# Fitting a helical minibinder to LSm8

A protein surface built largely from strands and loops poses a mixed chemical problem. Nonpolar side chains lie beside charged groups and exposed backbone, so a binder must displace water from the former without leaving the latter short of partners. The target here was such a surface on the eukaryotic U6 snRNA-associated Sm-like protein LSm8.

Target sequence: MTSSLDTFMNRVISVVTGDGRNIVGMMKGFDQLVNVVLEDSHERVYSESQGVEQIPLGLYIIRGDNM

Starting minibinder, 80 residues: DEEEEEELTPEEREDFEIAYRIFMNLLNRLIKKHGSKSVKKILKAFAKAYKNAKSAKERLKVLKKAIVDLAKAEKKLAAQ

Backbone model:
Amino acid sequence: MTSSLDTFMNRVISVVTGDGRNIVGMMKGFDQLVNVVLEDSHERVYSESQGVEQIPLGLYIIRGDNM
Amino acid sequence: DEEEEEELTPEEREDFEIAYRIFMNLLNRLIKKHGSKSVKKILKAFAKAYKNAKSAKERLKVLKKAIVDLAKAEKKLAAQ
């Protein structure tokens, strides 16, 4: 099969946004503009003192122009 | 939409359009792969919740929930 977003349905993905945020969640949907919906998502925040902190986002839309 | 939607920010309005597109994409994919009966219960629940929603923000949440429900249904059907 092609390497389309279909292969990531219902899988946990990690996205680095255009503004440098790292968002992790289970991909539940997408469109042709590569906007995606994540379930049980969180943002990873890197801290020199605390390592990786995870901030829950829940049901979150990542816009394709922010990837 | 001409409803009074004072609760939606411009960002939330864009999210609504995106969510609707994603919802339709996934819905159509399930119908094509598994037939319209595969989504009937989910669509009934969505329509009821959407109609009962009291604000644009609630409708957006209902739409996002429907996307998750369809994705879970696809996962279950693919495992059969």

All structures were predicted, and every change in binding was computed from them rather than measured. Each design was made from the best one so far, called the reference, and compared with it. The first reference was the starting sequence, which could not be placed reliably on LSm8. Residues belong to the binder unless assigned to the target.

## The middle of helix 1

Following I18Y, predicted binding to the target was reduced. The substitution exchanged a branched aliphatic side chain for a larger aromatic one. Neither version had a dependable placement, so no contact explained the loss.

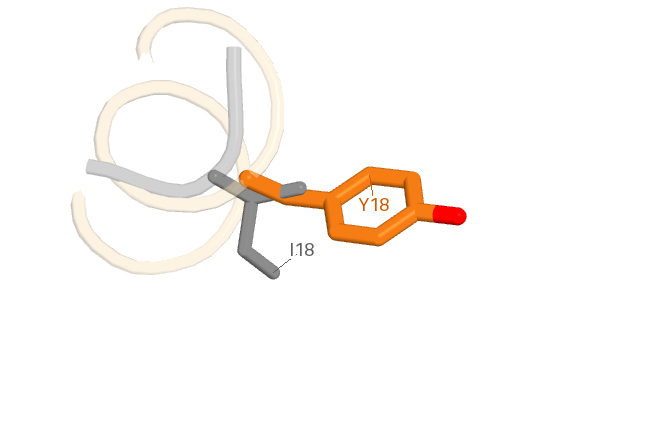
I18Y, with the old binder laid onto the new pose, the old side chain gray and the new one orange; target residues, blue in close-ups, are too distant to appear. Only one of the repeated predictions is pictured each time, with dashes for its possible hydrogen bonds; a bond that most other predictions lack is treated as absent in the text.

The model indicated that I22K weakened the interface. Lysine put a charge at a nonpolar position, which would be costly if buried, but the binding geometry was uncertain both before and after. The starting sequence remained the reference.

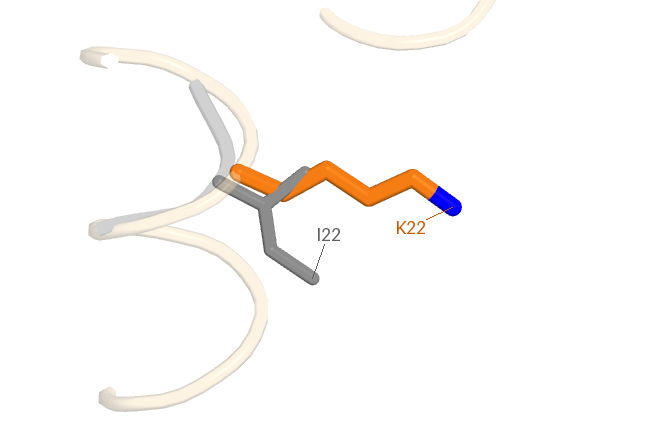
I22K, with the old binder laid onto the new pose and no target residue near enough to draw.

## Helices 2 and 3

Carrying K72R, the binder was predicted to attach more firmly. A defined complex now emerged, in which R72 on helix 3 formed a salt bridge with target E39 while lying near the like charge of target K28. Arginine's broad guanidinium group may have engaged the carboxylate well enough to outweigh that repulsion. This design became the reference.

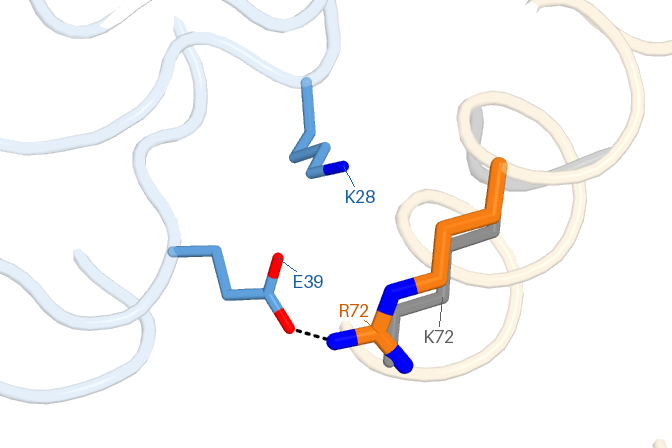
K72R with target K28 and E39.

Once K48R was introduced, binding was expected to stay about level with the reference. Neither lysine nor arginine at this helix 2 position made a lasting contact with the target, which probably explains why the same exchange mattered less here. Elsewhere, I22 gained contact with target V36, but the substitution was not kept.

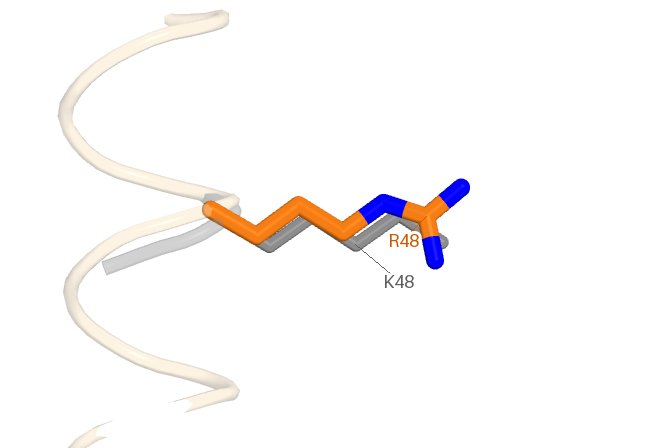
K48R, with no target residue near enough to draw.

Predicted binding after A71S/R72K was weaker. In the reference, A71 on helix 3 rested against target K28 and made a backbone hydrogen bond to target N10; the new design had no reliable placement. Giving up the arginine that paired with target E39 could have sufficed to cause the loss, so the effect of serine remained unknown.

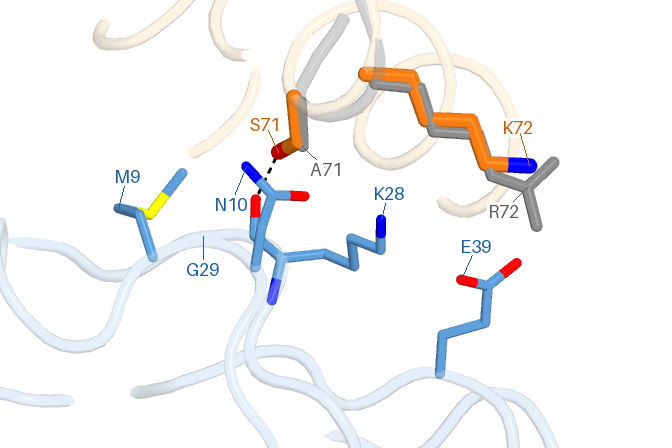
A71S/R72K with target M9, N10, K28, G29 and E39.

Following A71L, computed binding was greatly reduced. R72 was retained this time, yet the complex still lost its definition. Alanine's close approach to target N10 and K28 probably left too little room for leucine. Added hydrophobic surface helps only where it fits.

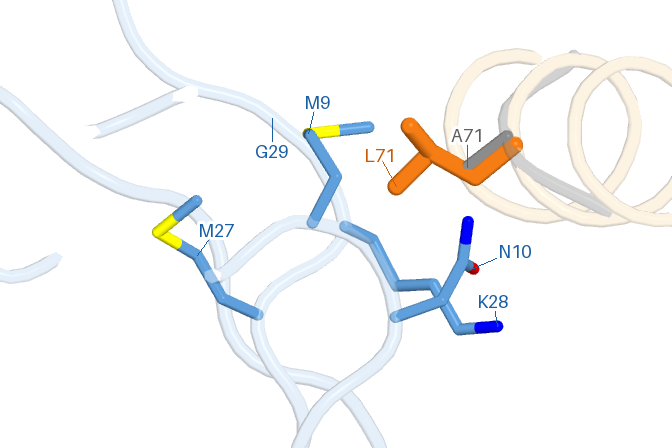
A71L laid onto the earlier design's pose, with target M9, N10, M27, K28 and G29.

## Around target I61

According to the model, A19L weakened the interface. A19 on helix 1 had only grazed target I61, and with leucine the binder's position became uncertain. A light contact need not mean an empty pocket, and the larger side chain may have crowded either the target or the binder's own helices.

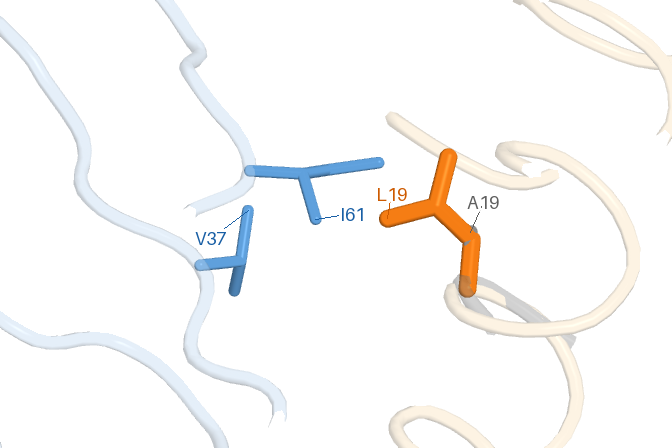
A19L with target V37 and I61.

With K64W, the binder was expected to attach far less firmly. K64 on helix 3 had lain against target L59 and I61, presumably through its methylene groups, whereas the tryptophan design could not be placed with confidence. A broad, rigid indole was probably the wrong shape for this aliphatic patch. The reference still carried K72R alone.

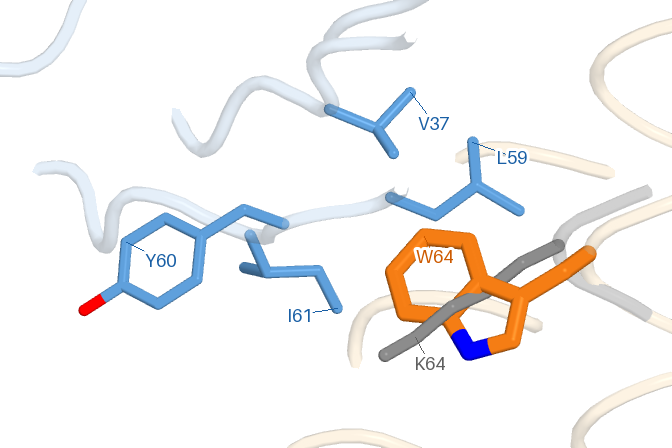
K64W with target V37, L59, Y60 and I61.

## The contact faces of helices 1 and 3

Once R29K was made, binding was expected to increase relative to the reference. Both side chains formed a salt bridge from helix 1 to target D6, but in the lysine design I18 also gained contact with target R63. Lysine may have let the helix settle differently while preserving the charge pair. R29K joined K72R in the reference.

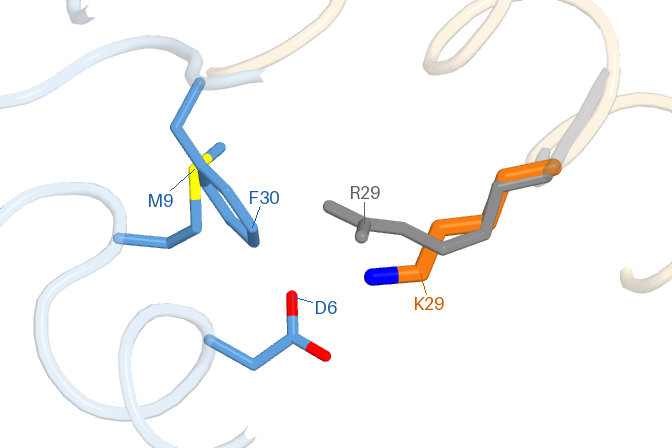
R29K with target D6, M9 and F30.

Modelled binding after E11W/I22R was much weaker. On helix 1, E11 had made a backbone hydrogen bond to target R63, and I22 had nestled against target G29, F30, D31 and V37. No dependable complex remained. Burying a charge at position 22 was a plausible cause, consistent with I22K, although its effect could not be separated from that of the tryptophan.

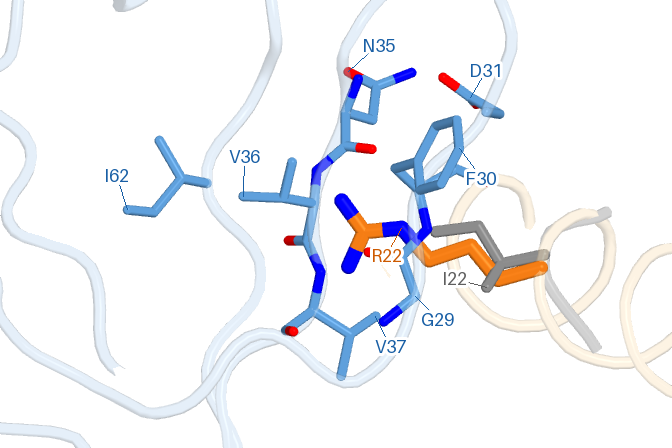
I22R laid onto the earlier design's pose, with target residues including G29, F30, D31 and V37.

Following E14W/L26F, both on helix 1, predicted binding was reduced. W14 still touched target R63 but could not form the salt bridge that glutamate had made. L26 had only brushed target M9 and K28, whereas F26 sat against that methionine; elsewhere, I67 lost contact with target K28. The new packing apparently did not repay these losses, though neither substitution was tested alone.

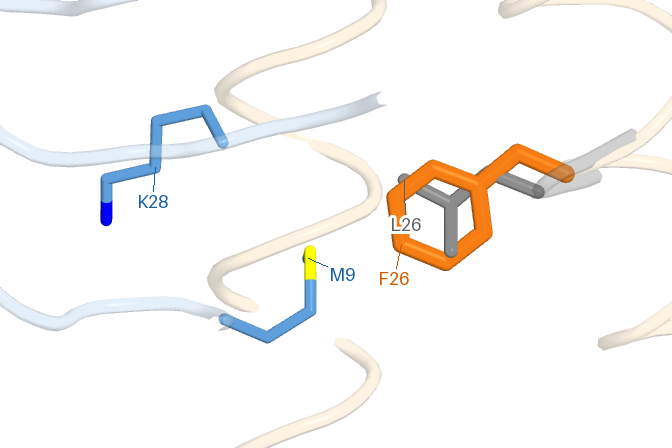
L26F with target M9 and K28.

The model indicated that V68N severely weakened the interface. V68 on helix 3 had fitted against target K28 and E39, and asparagine left the binder without a reliable placement. Charged residues have nonpolar stems, which valine probably covered better than a polar amide could.

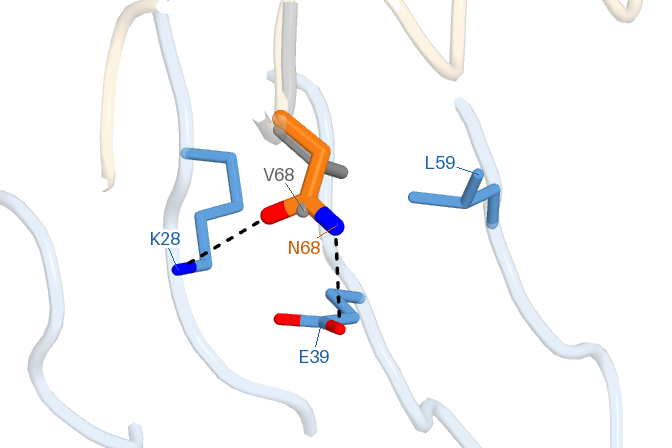
V68N with target K28, E39 and L59.

## Beside target R63

Carrying D15L, the binder was predicted to attach less firmly. Leucine preserved this helix 1 position's contact with target I61 but gave up the salt bridge to target R63. The E11 backbone hydrogen bond and E14 packing against that arginine also disappeared, as did the contact of I18 with target I61. Aspartate thus seemed to organize its neighbours' interactions as well as its own.

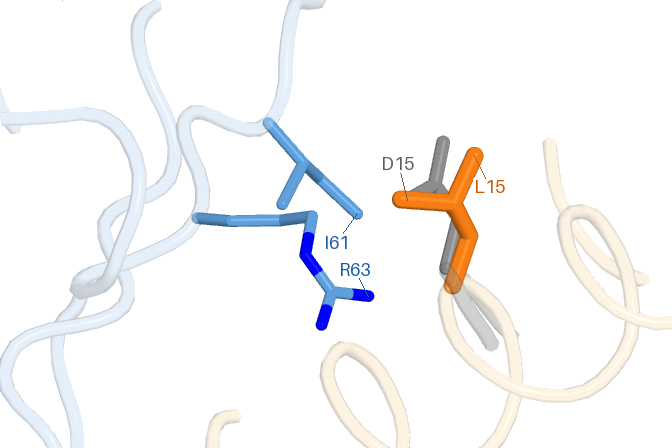
D15L with target I61 and R63.

Once D15G was introduced, binding was expected to fall far below that of the reference. Glycine offered neither a charge for target R63 nor a side chain for target I61, and the placement became uncertain. Lost packing, together with glycine's tendency to destabilize helices, could explain why it fared worse than leucine. D15 was retained.

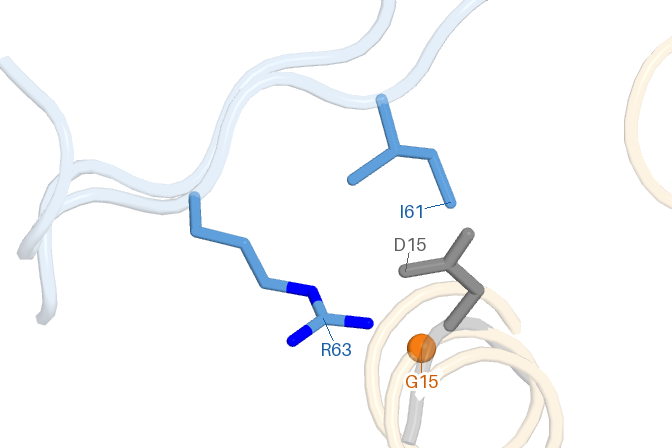
D15G laid onto the earlier design's pose, with target I61 and R63.

## The C-terminal part of helix 1

Computed binding after L26E was about the same. Where leucine had only skimmed target M9 and K28, glutamate lay against target M9 and G29 and hydrogen-bonded to the backbone of target F30. N25 also gained a hydrogen bond to that backbone, and I22 reached target N35. The cost of stripping water from a carboxylate may have cancelled these gains, and the substitution was not kept.

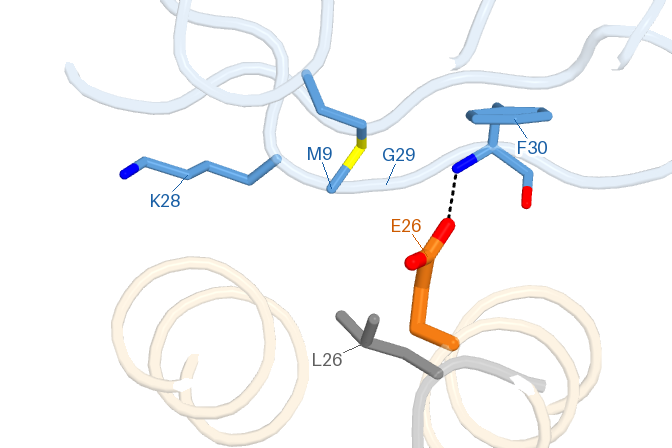
L26E with target M9, K28, G29 and F30.

Following K29Y, predicted binding was sharply reduced. Tyrosine could not replace the salt bridge to target D6, and the complex was no longer well defined. Since both arginine and lysine had supported that pairing, positive charge appeared to be the main requirement here.

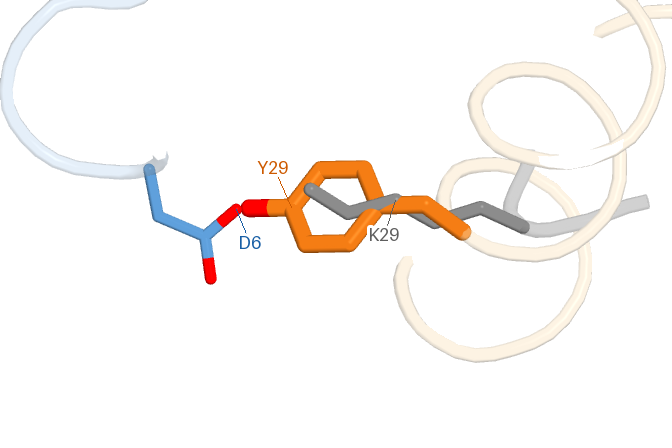
K29Y with target D6.

## The N-terminal part of helix 3

According to the model, V62A/K64L greatly strengthened the interface. Position 62 made no persistent target contact as either valine or alanine. K64 had touched target L59 and I61 and hydrogen-bonded to the backbone of target L59. L64 gave up that bond but covered target V37 as well as L59 and I61, while I22 lost its contact with target V37.

Leucine plausibly matched this aliphatic patch without the charge of lysine or the bulk of tryptophan. However, V62A could have contributed by altering the binder's internal packing, so the gain belonged to the pair. Both were carried forward.

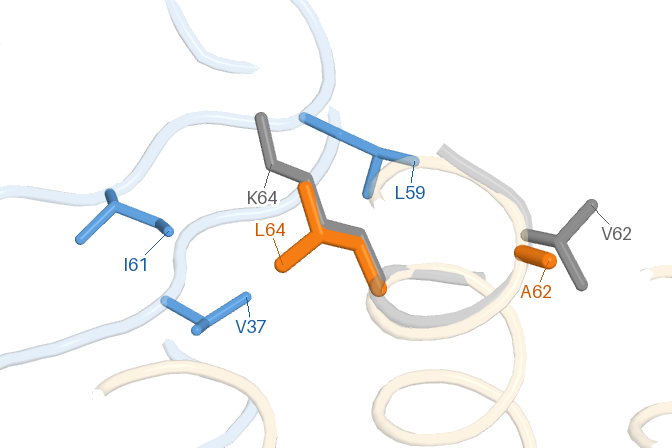
V62A/K64L with target V37, L59 and I61.

## The whole interface

The best design overall carried R29K/V62A/K64L/K72R. Its interface was modelled with confidence, and its predicted binding was far better than that of the starting sequence.

Final sequence: DEEEEEELTPEEREDFEIAYRIFMNLLNKLIKKHGSKSVKKILKAFAKAYKNAKSAKERLKALLKAIVDLARAEKKLAAQ

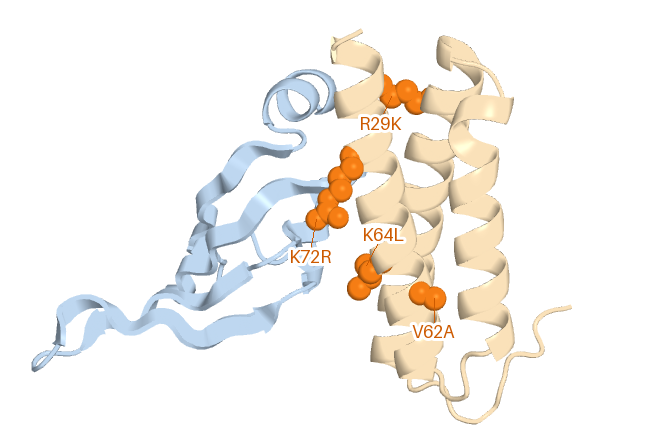
The final complex, with the target pale blue, the binder pale orange and the side chains that differ from the start shown as orange spheres.

The predictions favored a binder that presented aliphatic side chains from helices 1 and 3 to the strands of LSm8. L64 covered target V37, L59 and I61; I18 met target N35, I61 and R63; and I22 lay over target G29 and F30. I67 and V68 both rested against target K28, while a small residue at position 71 suited the close approach to target N10, which K75 also touched.

Around this packing, the predictions favored complementary charges: acidic E14 and D15 for target R63, lysine at position 29 for target D6, and arginine at position 72 for target E39. R21 paired with target D31, although it was never varied.

The predictions disfavored leucine in place of A19 or A71, aromatic bulk at positions 18 and 64, positive charge at 22, a polar amide at 68, and loss of charge at 15 or 29. Extra contacts alone did not ensure better predicted binding; side chains also appeared to need the size and polarity suited to the surface they faced.